Researcher: The target is a HIT family hydrolase from the Parcubacteria group: MSNGDCLFCQIINGQAPANKVYEDENVIAILDIHPVSLGHTLIVPKKHSMNMLDADDVVLQSMILATKKIAQAILEGLGYDAFNLELNNGRIAGQIIPHLHWHIVPRTAEDGLQHWPGKSYKAGEAEEIINKIKAKLS

The starting minibinder is: DPLDRYEGLSLDEYRDVVEQAKAQARRELDPDDEAQRRAYENTVDDLDVLMENVERNPKDRKSRPARAVMRLALAIDEGTLTLRKIMDALISA

Modeller: Every structure and effect on binding here comes from computation, not experiment.

Researcher: Does binding survive R64->F/L90->A intact? The binder's R64, in helix 3, forms a salt bridge with target D32, hydrogen-bonds to the H34 backbone and rests on V36. L90, in helix 4, grazes target L7, I96 and I97.

Modeller: No, predicted binding weakens sharply, and no reliable complex emerges. Phenylalanine cannot supply arginine's charge or hydrogen bonds, and alanine removes hydrophobic bulk, so either could be responsible.

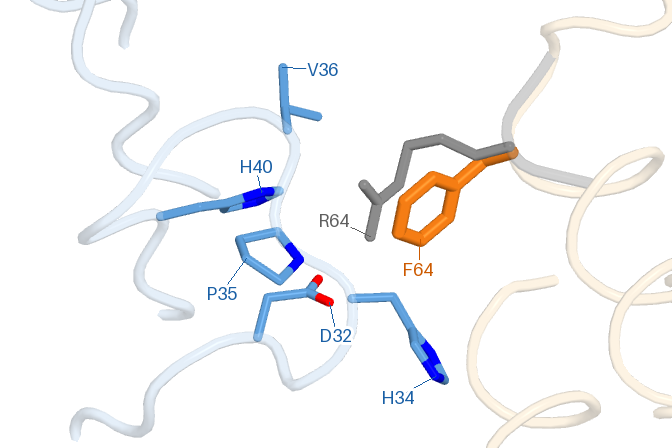
R64->F overlaid on the earlier pose near target D32, H34 and V36, with the old side chain gray, the new one orange and target residues blue. Dashes in these pictures mark polar contacts in a single prediction; the discussion ignores those that don't recur across predictions.

Researcher: Evaluate A39->R/D46->N, both in helix 2: better, worse or equivalent? A39 has no stable partner, and D46 brushes target I96, I97 and P98.

Modeller: A better binder, by prediction, so this becomes the running best. R39 reaches target Q10 and hydrogen-bonds to it, while N46 adds a faint touch on target L7. The new bond may help, as may removing a charge beside hydrophobic residues.

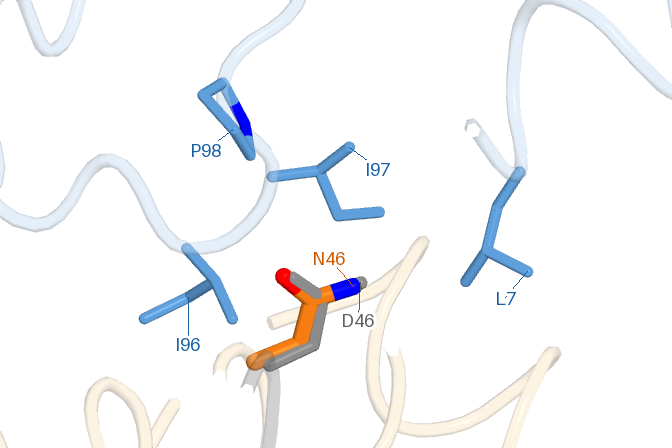
D46->N beside target L7, I96, I97 and P98.

Researcher: Does N46->Q/D88->L bind less well than the running best? N46 skims that hydrophobic patch, and D88, in helix 4, lies against target I33.

Modeller: Yes, less well in the model. Q46 settles on target P98 and L88 keeps I33, but R39 abandons target Q10 for D5. That lost hydrogen bond may contribute, though neither change is isolated.

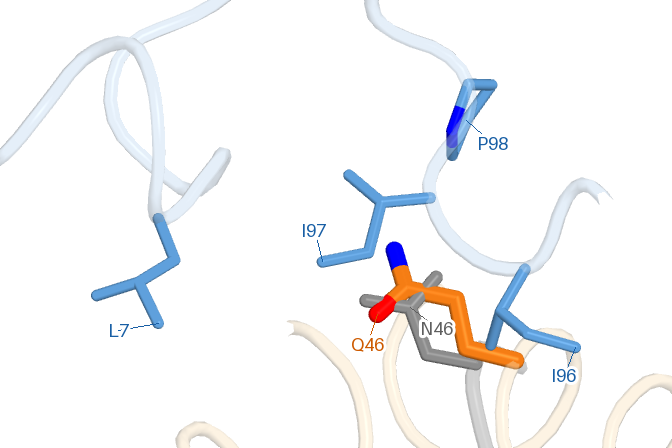
N46->Q beside target L7, I96, I97 and P98.

Researcher: Rate R84->W/S92->R, both in helix 4. R84 leans on target P17, and S92 hydrogen-bonds to target D32 and to H34, including its backbone.

Modeller: Very harmful, the prediction says, with no dependable binding pose. Arginine probably cannot fit where serine's small hydroxyl makes those bonds, although the bulky tryptophan could also interfere.

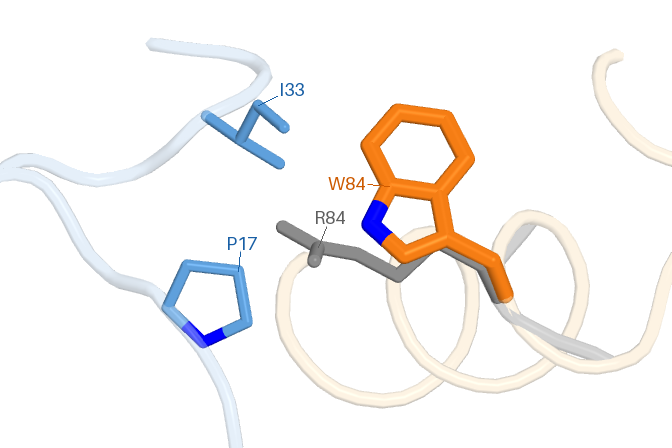
R84->W overlaid on the earlier pose near target P17 and I33.

Researcher: Is M87->Q positive, negative or null for affinity? M87, in helix 4, contacts target L7 and A16.

Modeller: Null, most likely, in the prediction, and we keep methionine. Glutamine holds L7 but loses A16, suggesting that the A16 contact matters little.

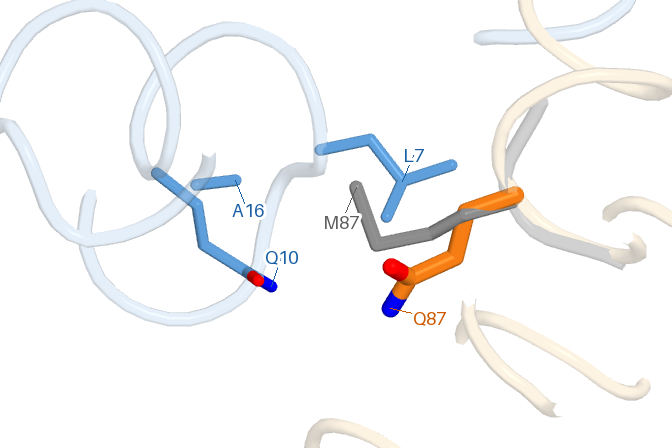
M87->Q near target L7, Q10 and A16.

Researcher: Where does N53->D/R64->S land relative to the running best? N53, in helix 2, hydrogen-bonds to the target's R91 backbone and touches I96. R64 pairs with target D32 and covers V36.

Modeller: Below it, as computed. D53 makes only glancing contacts, and S64 has no lasting partner. Aspartate cannot donate a hydrogen bond as asparagine does, and serine cannot form the salt bridge, so both losses plausibly count.

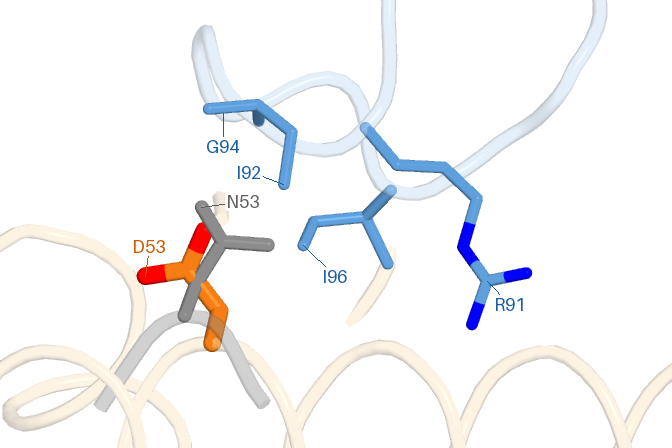
N53->D near target R91, G94 and I96.

Researcher: Does binding survive E52->R/R71->K? E52, in helix 2, forms a salt bridge with target R91, and R71, in helix 3, lies against target H34.

Modeller: No, it is predicted to weaken drastically, leaving no trustworthy pose. Putting a positive charge opposite R91 probably turns attraction into repulsion. Lysine's share of the damage is unknown.

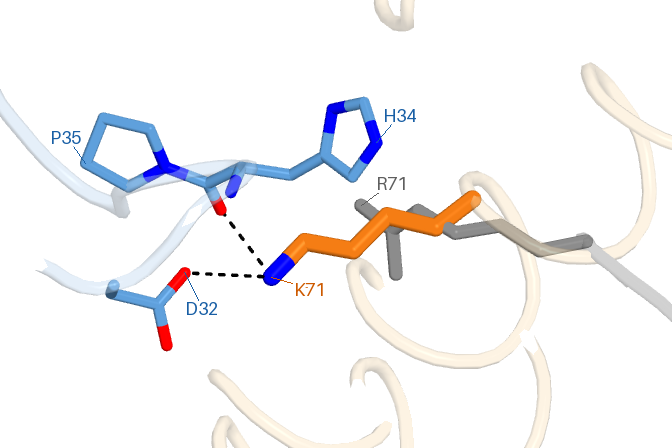
R71->K overlaid on the earlier pose near target D32, H34 and P35.

Researcher: Evaluate L50->F/D88->E. L50, in helix 2, presses on target I96, and D88 on target I33.

Modeller: A far worse binder in the model, which cannot place it with confidence. Both changes preserve the general chemistry but enlarge the side chain, so crowding is a possible cause.

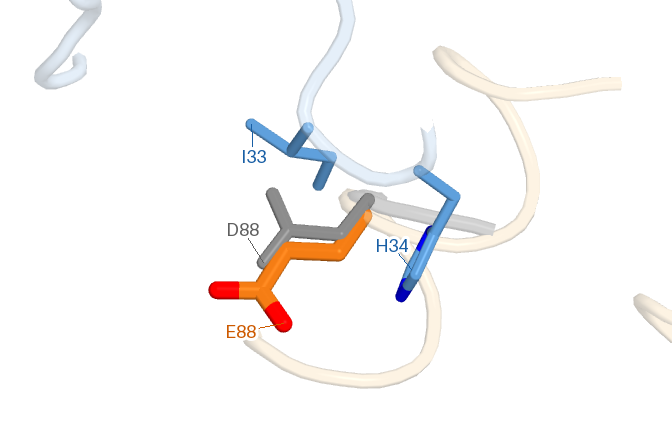
D88->E overlaid on the earlier pose near target I33 and H34.

Researcher: Does D88->T alone, at that same contact with target I33, bind less well?

Modeller: Yes, predicted binding is weaker. Threonine still meets I33, so the contacts don't explain it. Aspartate's particular shape and charge may matter, which would also fit the leucine and glutamate variants.

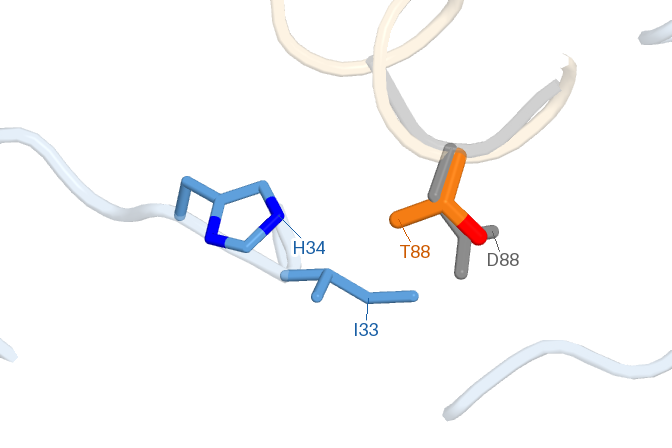
D88->T beside target I33 and H34.

Researcher: Rate R71->A/R84->G. These arginines rest on target H34 and P17, respectively.

Modeller: Severely harmful to modelled binding. A71 scarcely reaches H34 and G84 loses hold of the target, although binder A93 picks up target I96. The long side chains probably provide useful packing, and glycine may also loosen helix 4.

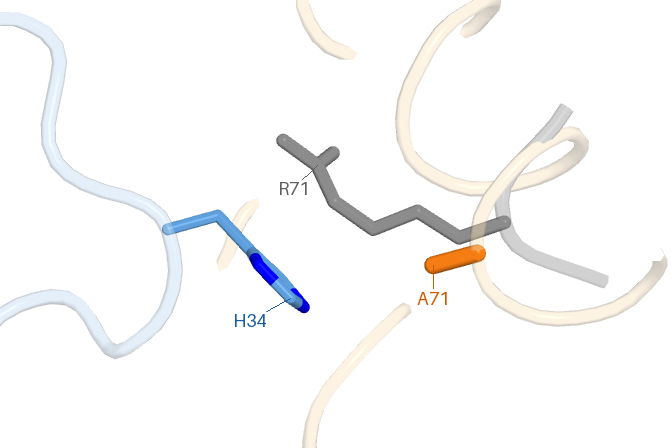
R71->A beside target H34.

Researcher: Is N53->Y positive, negative or null for affinity? N53 still bonds to the target's R91 backbone and touches I96.

Modeller: Positive, by prediction, and it becomes the running best. Tyrosine gives up those contacts to lie on target G94. Binder P65 and A93 now meet target I96 and N42 meets target D5, while R56 leaves target I92. Glycine's lack of a side chain may let the ring sit close, outweighing the lost hydrogen bond.

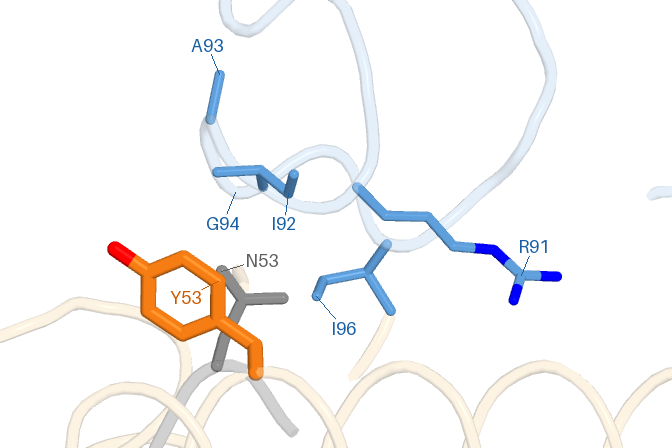
N53->Y near target R91, I92, G94 and I96.

Researcher: Where does R71->M land? R71 sits against target H34.

Modeller: Below the running best in the prediction. Methionine still touches H34, and binder L3 joins it, but S92 loses its packing and backbone hydrogen bond there. Arginine may help hold this polar cluster in a way that a nonpolar chain cannot.

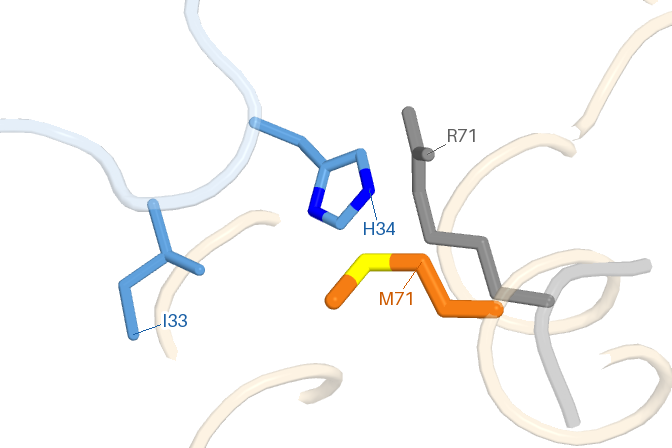
R71->M beside target I33 and H34.

Researcher: Does binding survive L90->G intact? L90 now nestles against target L7.

Modeller: No, computed binding falls steeply. G90 loses L7 and only skims target I96 and I97. Binder R84 moves from target P17 to L7, and N42 and P65 lose their contacts, though R71 gains a hydrogen bond to target H34. Removing leucine probably leaves a gap and destabilizes the helix. The earlier alanine variant may have suffered from a similar gap.

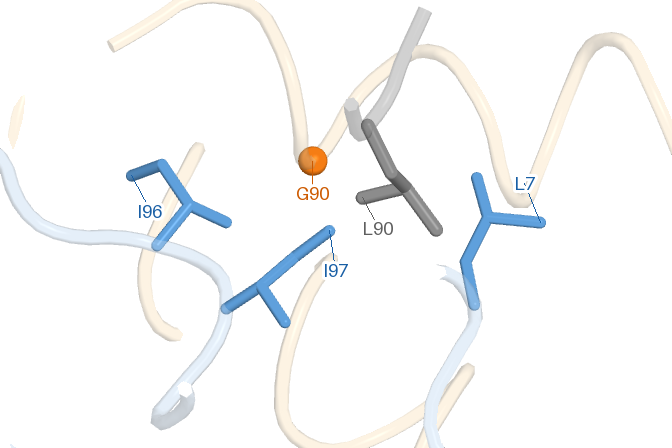
L90->G near target L7, I96 and I97.

Researcher: Evaluate R39->L/N42->K, both in helix 2. R39 hydrogen-bonds to target Q10, and N42 touches target D5.

Modeller: A worse binder, as modelled. L39 only brushes the target, K42 touches D5 without forming a salt bridge, and binder R64 loses its bond to the target's H34 backbone. The missing hydrogen bonds are a plausible cause.

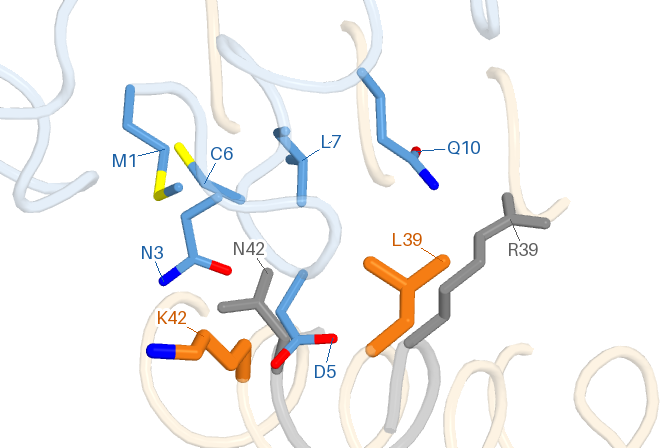
R39->L/N42->K near target D5, L7 and Q10.

Researcher: Does E52->V/Y53->E bind less well? E52 pairs with target R91, and Y53 covers target G94.

Modeller: Yes, far less well by prediction. V52 hardly reaches R91, and E53 lies on target I96, which binder P65 and A93 no longer touch. Binder R56 and M87 gain contacts elsewhere, but these apparently cannot offset losing the salt bridge and the ring together.

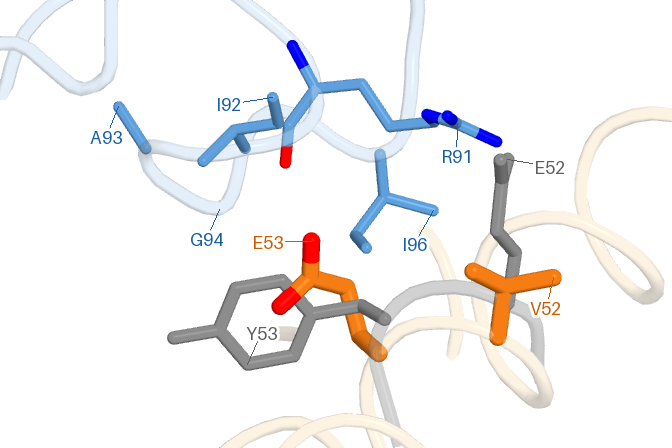
E52->V/Y53->E near target R91, G94 and I96.

Researcher: Rate T43->I/M87->A. T43, in helix 2, has no consistent target partner, and M87 touches target L7.

Modeller: Beneficial, most likely, in the prediction, so both changes are kept. I43 also lacks a steady partner, A87 retains L7, and binder R71 gains a hydrogen bond to target H34. The binder may seat itself slightly differently, but neither change can be credited alone.

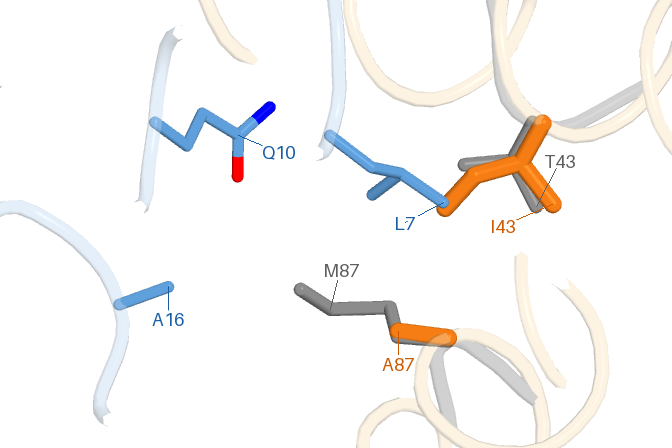
T43->I/M87->A, with target L7, Q10 and A16.

Researcher: Which design is best overall?

Modeller: That last variant, carrying A39->R/T43->I/D46->N/N53->Y/M87->A. It is predicted to bind far better than the start, with a confidently modelled interface. Its sequence is: DPLDRYEGLSLDEYRDVVEQAKAQARRELDPDDEAQRRRYENIVDNLDVLMEYVERNPKDRKSRPARAVMRLALAIDEGTLTLRKIADALISA

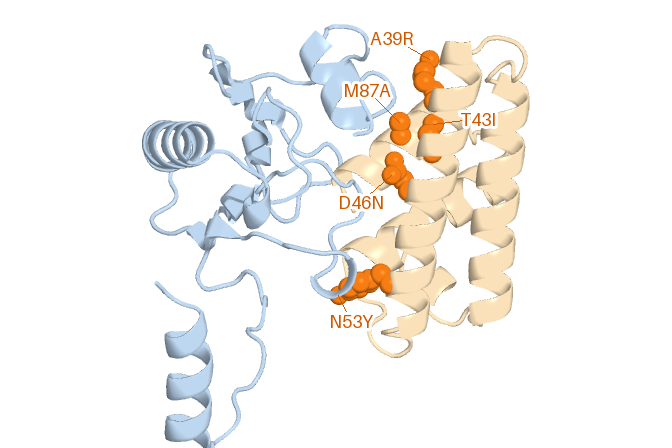
The final complex, with the target pale blue, the binder pale orange and side chains that differ from the start as orange spheres.

Researcher: What does this target want from a binder?

Modeller: The predictions favor hydrophobic cover for target L7, F8, I96 and I97, supplied mainly by binder V49, L50, L90 and I91, and an aromatic ring at 53 over target G94. Around target D32, I33 and H34, they favor arginines at binder 64 and 71, aspartate at 88 and a small hydroxyl at 92. They also favor an acid at 52 opposite target R91 and a long side chain at 84 against target P17. Position 87 tolerates polar or small residues. Arginine at 39 arrived with a predicted gain, but its bond to target Q10 is not a steady feature of the final model.

The predictions argue against stripping the side chain from 90 or replacing D88 or R71, each seen in a single change. Less certainly, since these came in pairs, they disfavor losing the salt bridges at 52 and 64, putting an acid at 53, or adding bulk at 50 or 92.